How Changes in an Antibody Play Out Against a DUF1832 Domain-Containing Protein

Two neighboring phenylalanines near the end of the target chain stand out in this site: flat, greasy and aromatic, they meet both chains of the antibody. The target is a DUF1832 domain-containing protein from Bacillaceae, and the binder is an antibody Fv, made of a heavy and a light variable domain. No binding has been measured for anything described here; structures and outcomes alike are computed.

Target sequence: MAGMKLSKNGFEILQRVMAELEMERPDVLRLAFAKGLTESELIQEREKEEMANIDIPVSVIAKGDDIVLIKHLLIDKVQTQINDEALDKLIISCIEQGLEIMNEELNQLTGADSYFFYLLEKHGIA
Starting design, heavy and light chains: VH: QVQLQESGPGLVKPSETLSLTCTVSGGLISRSLLSWIRQPPGKGLEWIGYILGFWLRMYNPSLKSRVTISVDTAKNQFSLNLNSVTAADTAVYYCARLLVTYDESSGHYEIEHVWGQGTPVTVSS VL: DIVMTQSPLSLPVTPGEPASMSCRSSQSLQYSKGYDLLDWYLQKPGQSPQLLIYLASNRASGVSDRFSGSGSGTNFTLKISRVEAEDVGVYYCMQIKKPRFTFGPGTKVDIK

Structure prediction before any mutation:
């Protein structure tokens, strides 16, 4: 199965978040996708960058009927139709941008802070 | 007041899928941690998993190969599917909503954690 | 995963007298703003659990001031100043510091 490639910088952040939250890789990738989708102003194609030796199946983010929902969310975000090749690029761009956002959030926390409680607080505020 | 109500069949045959729905009233589900918890007869509480908003899904590692939690925002509902059940899955199943807020009037964090009534599920031939 | 333990597992009580129970975590539940990420629940017979104390020491809405929570780090205490018959049930602690929530095994409170 062909996968999406994550940058080396993104992979380092991924490992940092996995350790901080004590979460498995697929769960952090889904969180990063959601953070990038909702908290970035724009979803931009990535410039050339050094890539990590990791392939991410699209099924980590979207499988079965979820792919239709994900595609609609991305179409709403970018305001244009999306073919299958563009879909993969946008998904990985969301993940990369989400990881960057999460890294910035982690950099702002003190050593005693819980990133998980920060996420609960941020996303639980009405 | 936020209220939660579980619904679904009380009897499921072994190897089949257990499907439960939680209906939430008095509050939106899109900004809450929405969870499923179970309690086998005479035993303690066990997290099955949860969703925080659209993005974060966490499942108990012992169950995660068999469990899916999903959300229907139009109906203000969330659901549990547990595949390939056995007698060990016999339990009372609860849905719950956790909300963390900062109360400006008190200057403190507040937590609301509201549980449904629970629905008993028996796995038997 | 953070392991939660509770003692005693069974606590016989006499109405009108104080009661006390403890919860311990395998890791510190401390949060930098002076909160501990530990909640207490009461499950009365035949009912679902209800939040009693949140963030170690805060009473949930509608909870009697007979209940108080204290402690920090890895050691926490729930106290009932005067036990009433309706306090019978199982008291659980739960941590929310890590995404994989874990409960303690419960302290069953019964009238002697």
């Amino acid at each position: 199965m062909a996968g999406m490639k994550l940058s080396k910088n993104g992979f380092e952040i991924l490992q940092r978040v996995m350790a901080e939250l004590e979460m498995e890789r697929p769960d952090v990738l889904r969180l990063a996708f959601a953070k990038g989708l909702t908290e970035s102003e724009l979803i931009q194609e990535r410039e050339k960058e050094e890539m990590a030796n990791i392939d991410i199946p699209v099924s980590v983010i979207a499988k079965g009927d979820d792919i239709v929902l994900i595609k609609h969310l991305l179409i709403d975000k970018v305001q244009t139709q999306i073919n299958d090749e563009a879909l993969d690029k946008l998904i990985i761009s969301c993940i990369e941008q989400g990881l960057e956002i999460m890294n910035e959030e982690l950099n702002q926390l003190t050593g005693a802070d819980s990133y998980f409680f920060y996420l609960l607080e941020k996303h639980g505020i009405a | 007041q936020v209220q939660l109500q579980e619904s679904g069949p009380g009897l499921v045959k072994p190897s089949e899928t257990l499907s439960l729905t939680c209906t939430v009233s008095g509050g939106l589900i899109s900004r809450s941690l929405l969870s499923w918890i179970r309690q086998p007869p005479g035993k303690g509480l066990e997290w099955i998993g949860y969703i925080l908003g659209f993005w974060l899904r966490m499942y108990n590692p012992s169950l995660k190969s068999r469990v899916t939690i999903s959300v229907d925002t139009a109906k203000n509902q969330f659901s549990l599917n547990l595949n390939s059940v056995t007698a060990a899955d016999t339990a009372v199943y609860y849905c719950a909503r956790l909300l963390v807020t900062y109360d400006e009037s008190s200057g403190h964090y507040e937590i609301e954690h509201v549980w449904g009534q629970g629905t008993p599920v028996t796995v038997s031939s | 995963d953070i392991v939660m333990t509770q003692s005693p597992l069974s606590l016989p009580v006499t109405p009108g007298e104080p009661a006390s129970m403890s919860c311990r975590s395998s890791q510190s539940l401390q949060y930098s703003k002076g909160y501990d990420l530990l909640d207490w629940y009461l499950q009365k017979p035949g009912q679902s659990p209800q939040l009693l104390i949140y963030l170690a020491s805060n009473r949930a809405s509608g909870v009697s001031d007979r209940f108080s929570g204290s402690g920090s780090g890895t050691n926490f205490t729930l106290k009932i100043s005067r036990v009433e018959a309706e306090d019978v049930g199982v008291y659980y602690c739960m941590q929310i510091k890590k995404p994989r929530f874990t409960f303690g095994p419960g302290t069953k409170v019964d009238i002697k």

Residues are numbered sequentially along each chain. The two phenylalanines are target Phe116 and Phe117. Around them lie a nonpolar helical face (Leu31, Ala34, Leu119, Leu120), an acidic patch (Glu20, Glu22, Glu24), a loop at Ala112 to Ser114, and a tail from His123 to Ala126. Each trial changes the parent, meaning the best design so far, and a replacement is kept only if the prediction improves.

1. What do smaller side chains do in the third light-chain CDR loop, in I96T + F101A? In the parent, here the starting design, light Ile96 packs on target Phe117 and light Phe101 on target Phe116. Computed binding goes down, a plain loss, and the parent stays. The model finds no settled position for either new side chain. Lost nonpolar surface against the phenylalanines is the likely reason, though the two replacements cannot be separated.

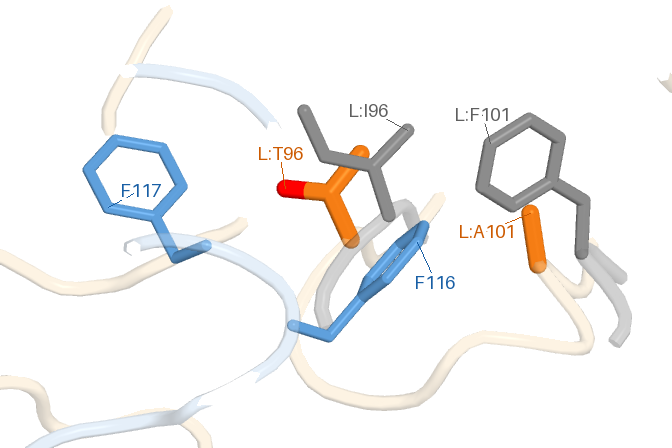
Light I96T and F101A near target Phe116 and Phe117, with the old side chains gray, the new ones orange and the target's residues blue. Throughout, dashed lines are the polar contacts of just the one model drawn; the text follows the consensus of the predictions, so the two can differ.

2. Can a tyrosine beside an acidic loop become an acid? The trial is heavy F54Y + light Y31E. Heavy Phe54, in the second heavy CDR loop, packs on target Leu73; light Tyr31, in the first light CDR loop, packs on target Asp113, Ser114 and Phe117. The pair is predicted to be harmless, with no real change, so the parent stays. Heavy Tyr54 has no steady contact. Light Glu31 hydrogen-bonds to the backbone of Ser114 but loses Phe117 and sits near Asp113, a like charge. The new bond may offset those costs.

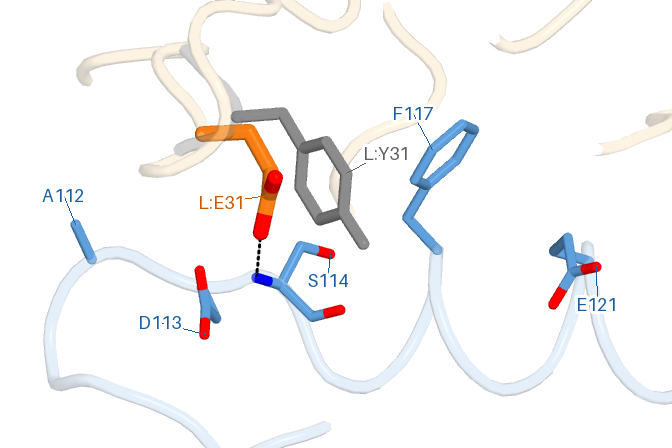
Light Y31E near target Asp113, Ser114 and Phe117.

3. Does a charge suit the middle of the heavy chain's surface, and does one basic residue stand in for another? The trial is heavy L52D + light K98R. Heavy Leu52, in the second CDR loop, packs on target Leu120 and His123. Light Lys98, in the third, hydrogen-bonds to the backbone of Glu20 and forms a salt bridge with Glu22. The prediction is a large loss, and the parent stays. Neither new side chain takes up a dependable position. An acid facing nonpolar Leu120 is a plausible cause, but the arginine's share is unknown.

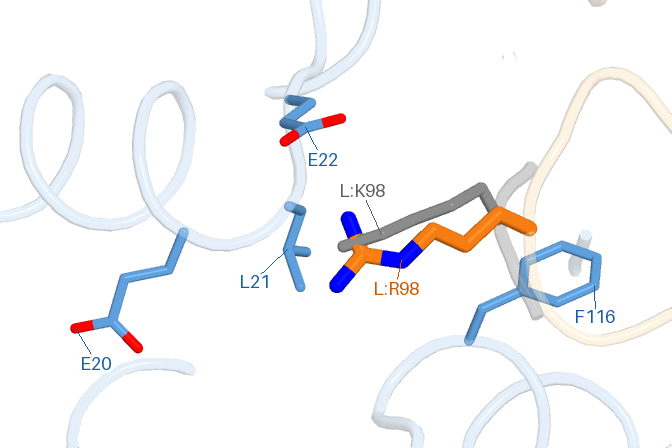
Light K98R near target Glu20, Leu21 and Glu22.

4. What if light Tyr31 becomes polar but uncharged, while a heavy leucine gets shorter? The trial is heavy L98V + light Y31Q. Heavy Leu98, in the third CDR loop, packs on target Leu120; light Tyr31 has the contacts described above. The result is level with the parent, which stays. Heavy Val98 makes no steady contact, while light Gln31 packs on Asp113 and hydrogen-bonds to the backbone of Ser114. As with glutamate, that polar contact may make up for losing Phe117.

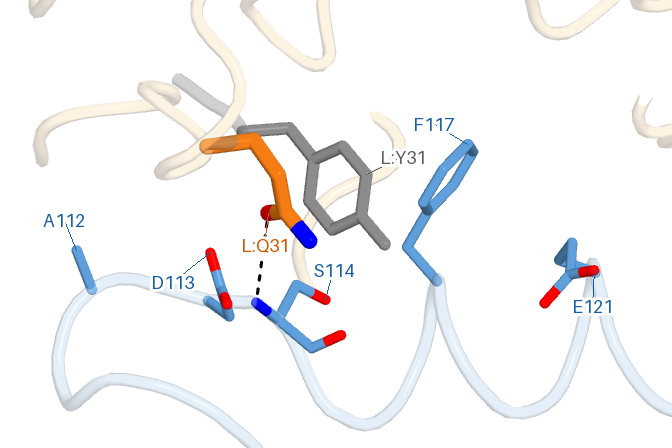
Light Y31Q near target Asp113, Ser114 and Phe117.

5. How does the target's tail respond to a bare backbone and a larger ring nearby? The trial is heavy R31G + L52F. Heavy Arg31, in the first CDR loop, only grazes target His123 to Ala126, while heavy Leu52 packs on Leu120 and His123. The pair comes out far ahead in the prediction and becomes the new parent. Gly31 forms a backbone-to-backbone hydrogen bond with Ile125, and Phe52 reaches Leu119 as well as Leu120 and His123. The broader aromatic surface probably suits this nonpolar patch, but the gain belongs to the pair.

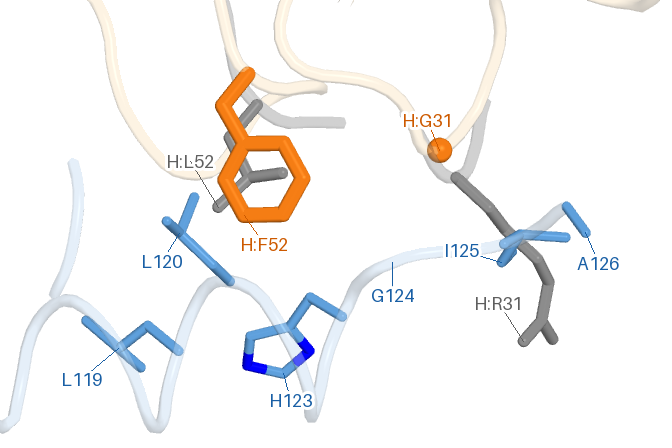
Heavy R31G and L52F near target Leu119, Leu120, His123 and Ile125.

6. Is a tryptophan's full size needed over the helix? The trial is heavy S32G + W55F. Heavy Ser32, in the first CDR loop, makes only slight contact with target Ile125. Heavy Trp55, in the second, packs on Leu31, Ala34, Lys35, Thr38 and His123. The pair is computed to be favorable, a plain gain, and is carried forward. Phe55 keeps every one of those contacts except Thr38, and Gly32 still only brushes Ile125. The hydrogen bond from Gly31 disappears from the model, so the contacts do not explain the improvement.

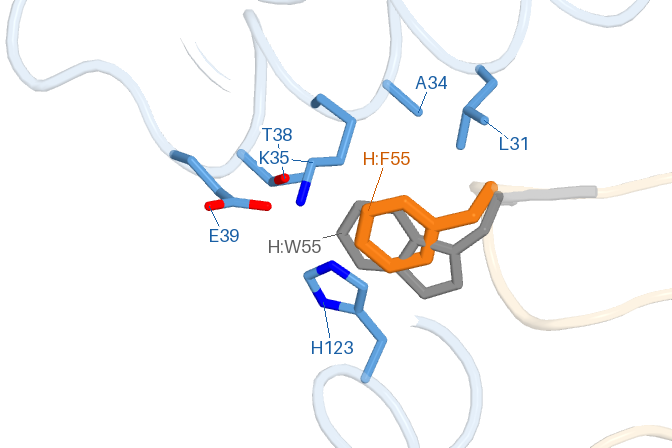
Heavy W55F near target Leu31, Ala34, Lys35, Thr38 and His123.

7. Can a large aromatic ring make up for a missing charge? The trial is light K98G + P99W. Light Lys98 still pairs with target Glu22 and bonds to the backbone of Glu20; light Pro99 packs on Leu21, Met23 and Phe116. The prediction is a plain loss, and the parent stays. Trp99 adds contacts with Tyr115 and Leu119 and a hydrogen bond to the backbone of Leu21, while Gly98 barely meets Phe116. Losing the charge pairing with Glu22 may outweigh the added surface.

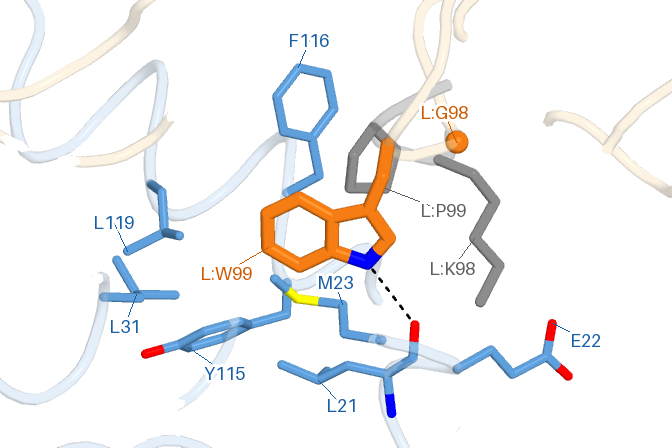
Light K98G and P99W near target Leu21, Glu22, Met23 and Phe116.

8. Would a bigger ring serve better at heavy position 54? The only replacement is heavy F54W. In the parent, Phe54 packs on target Phe33, Ala34, Leu37 and Leu73. The tryptophan is predicted to be harmful, by a plain margin, and the parent stays. It holds Phe33, Ala34 and Leu37 but exchanges Leu73 for Thr38. The bulkier ring may fit this nonpolar spot less well.

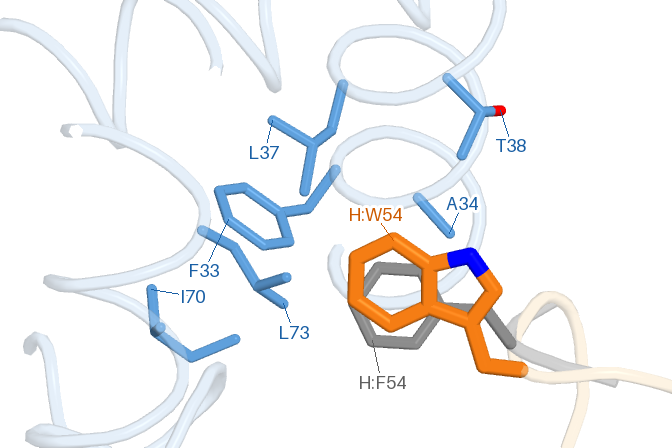
Heavy F54W near target Phe33, Ala34, Leu37, Thr38 and Leu73.

9. Must the side chain facing target Phe116 from light position 101 be aromatic? The trial is light F101L alone, and the parent's Phe101 packs on Phe116. Computed binding goes up plainly, and Leu101 joins the parent. It packs on the same phenylalanine, so the direct contact does not account for the gain. Elsewhere, the hydrogen bond between heavy Gly31 and Ile125 returns, while heavy Leu99 loses Ile125. A more compact nonpolar side chain may simply fit better.

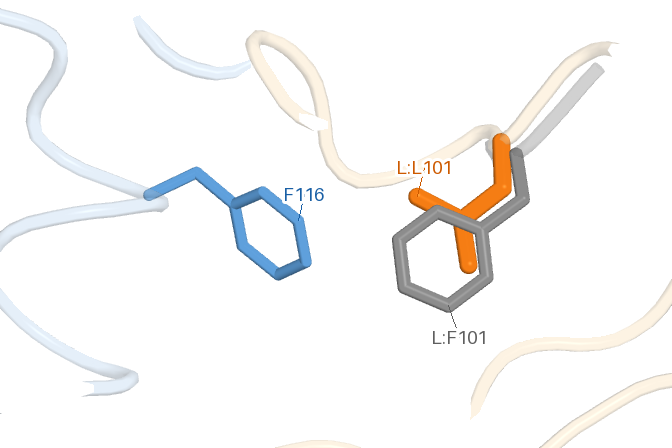
Light F101L near target Phe116.

10. What do a branched side chain and a small polar one do beside the tail? The trial is heavy G31V + F52S. Gly31 shares its backbone hydrogen bond with target Ile125; Phe52 packs on Leu119, Leu120, His123 and Gly124. The pair comes out behind in the prediction, a plain loss, and the parent stays. Val31 merely skims Gly124 and Ala126, and Ser52 has no lasting contact. Serine is probably too small and polar to cover the leucines, though valine may contribute to the loss.

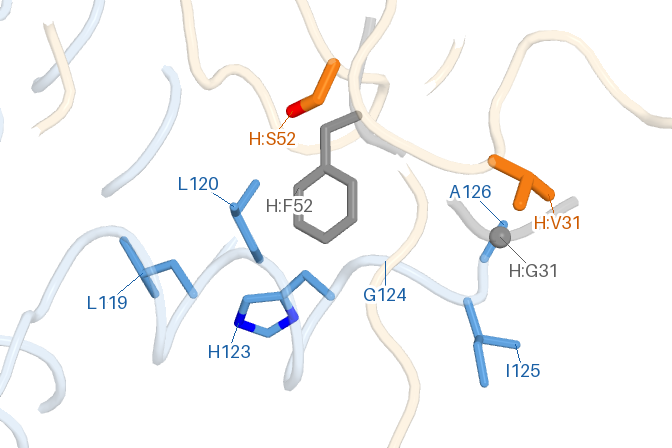
Heavy G31V and F52S near target Leu119, Leu120, His123 and Ile125.

11. Can a flexible nonpolar side chain replace the ring at heavy position 52? Here F52M is tested alone, against the same Phe52 contacts. It is computed to be unfavorable, again a plain loss, and the parent stays. Met52 still packs on target Leu119, Leu120 and His123 but not on Gly124. Heavy Gly32 gains a backbone hydrogen bond with Gly124 as Gly31 loses its own with Ile125. Since most of the packing survives, the aromatic ring itself seems to matter.

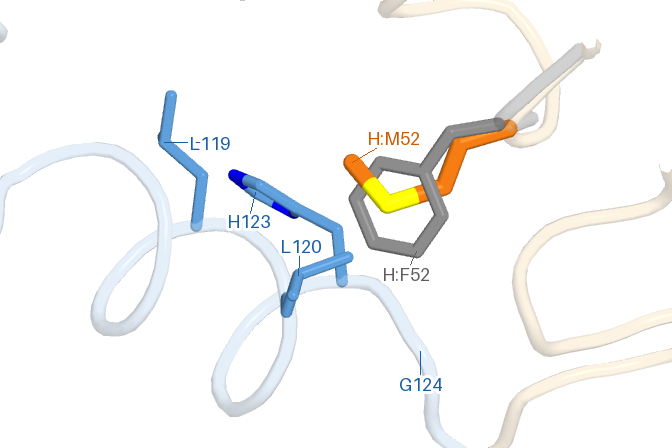
Heavy F52M near target Leu119, Leu120, His123 and Gly124.

12. Does a lysine fit near the target's acids, and does a nearby tyrosine need its hydroxyl? The trial is heavy Y50F + M58K, both in the second CDR loop. Tyr50 packs on target Phe116, and Met58 on Met23 and Asp27. The predicted loss is large, and the parent stays. Phe50 packs on Met23 and Phe116; Lys58 keeps Met23 and hydrogen-bonds to the backbone of Glu22, but no longer packs on Asp27. A charge beside nonpolar Met23 may be costly, though the trial cannot say which replacement does the harm.

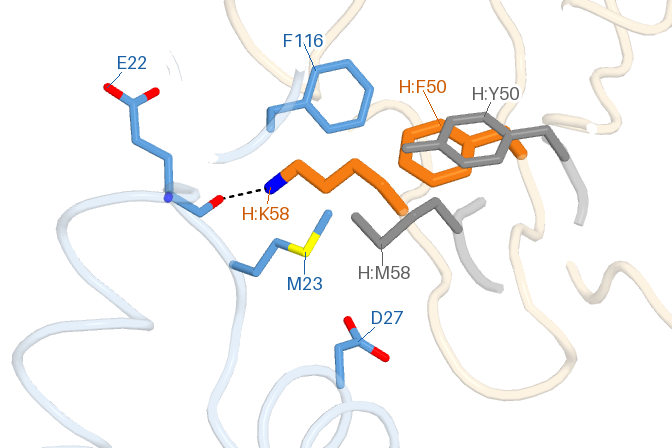
Heavy Y50F and M58K near target Glu22, Met23, Asp27 and Phe116.

13. How much depends on one leucine from each chain? The trial is heavy L56V + light L37Q. Heavy Leu56, in the second CDR loop, packs on target Met23, Leu31 and Phe116; light Leu37, in the first, packs on Phe117. The pair falls far behind in the prediction, and the parent stays. Val56 retains only Leu31, while Gln37 still packs on Phe117. The likely reason is less nonpolar cover on one side and a polar group against an aromatic ring on the other, in unknown proportions.

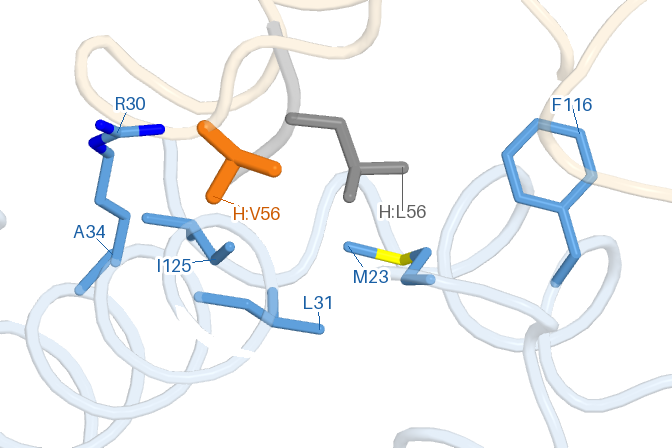
Heavy L56V near target Met23, Leu31 and Phe116.

14. What follows when a heavy tyrosine becomes proline and light position 101 becomes aromatic again? The trial is heavy Y102P + light L101F. Heavy Tyr102, in the third CDR loop, packs on target Glu121, and light Leu101 on Phe116. The prediction shows a plain loss, and the parent stays. Pro102 has only faint contact with Glu121 and Ile125, while Phe101 still packs on Phe116. Undoing the earlier F101L gain could explain much of this, so the proline's own effect remains unclear.

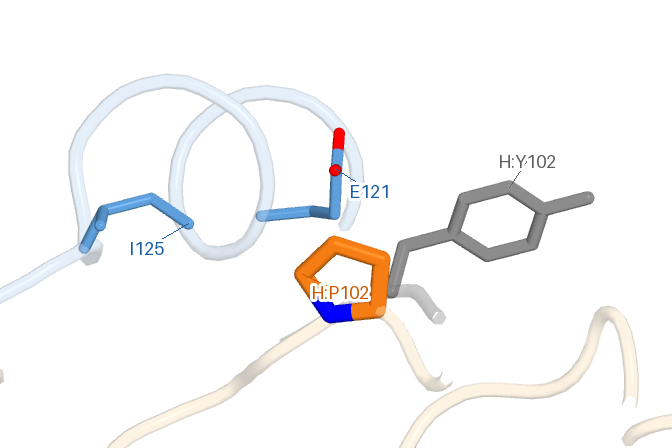
Heavy Y102P near target Glu121 and Ile125.

The overall best is therefore the parent from the ninth trial, with heavy R31G, S32G, L52F and W55F and light F101L. It is predicted to bind far better than the starting design.

Final design, heavy and light chains: VH: QVQLQESGPGLVKPSETLSLTCTVSGGLISGGLLSWIRQPPGKGLEWIGYIFGFFLRMYNPSLKSRVTISVDTAKNQFSLNLNSVTAADTAVYYCARLLVTYDESSGHYEIEHVWGQGTPVTVSS VL: DIVMTQSPLSLPVTPGEPASMSCRSSQSLQYSKGYDLLDWYLQKPGQSPQLLIYLASNRASGVSDRFSGSGSGTNFTLKISRVEAEDVGVYYCMQIKKPRLTFGPGTKVDIK

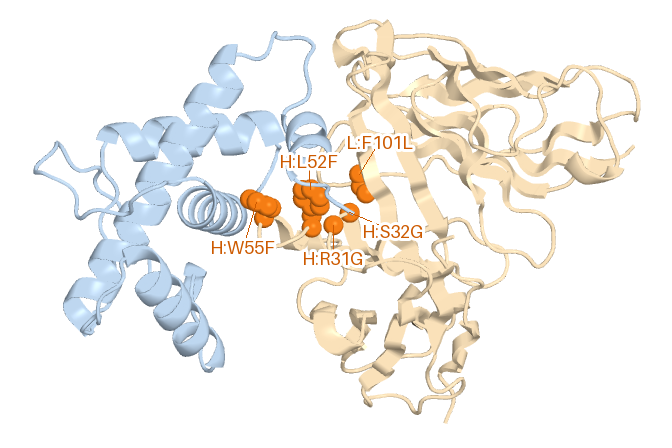
The whole final complex, with the target pale blue, the binder pale orange, and the side chains that differ from the start shown as orange spheres.

What does this target want from a binder? The predictions favor nonpolar cover from both chains. The clearest case is heavy position 52, where phenylalanine faces target Leu119, Leu120 and His123: methionine alone is worse there, and trials containing aspartate or serine also lose. At heavy 54, phenylalanine is favored over tryptophan, while tyrosine appears in a trial with no real change. Phenylalanine at heavy 55 arrives with a gain shared with Gly32. At light 101, leucine is favored over phenylalanine in a direct comparison, and alanine appears only in a losing pair.

Other lessons carry more doubt. Keeping heavy Tyr50, Leu56 and Met58 and light Leu37 looks prudent, since the paired trials that change them lose heavily. Light Lys98 suits the acidic patch around target Glu22, and both trials that replace it lose, though never alone. Glycine at heavy 31 lets the backbone meet the target's tail, but that hydrogen bond comes and goes between models. Light position 31 appears tolerant: tyrosine, glutamate and glutamine come out level, with partner changes that could mask small effects. The features to avoid are charged or small polar side chains facing the leucines, and extra bulk where a compact nonpolar group already fits.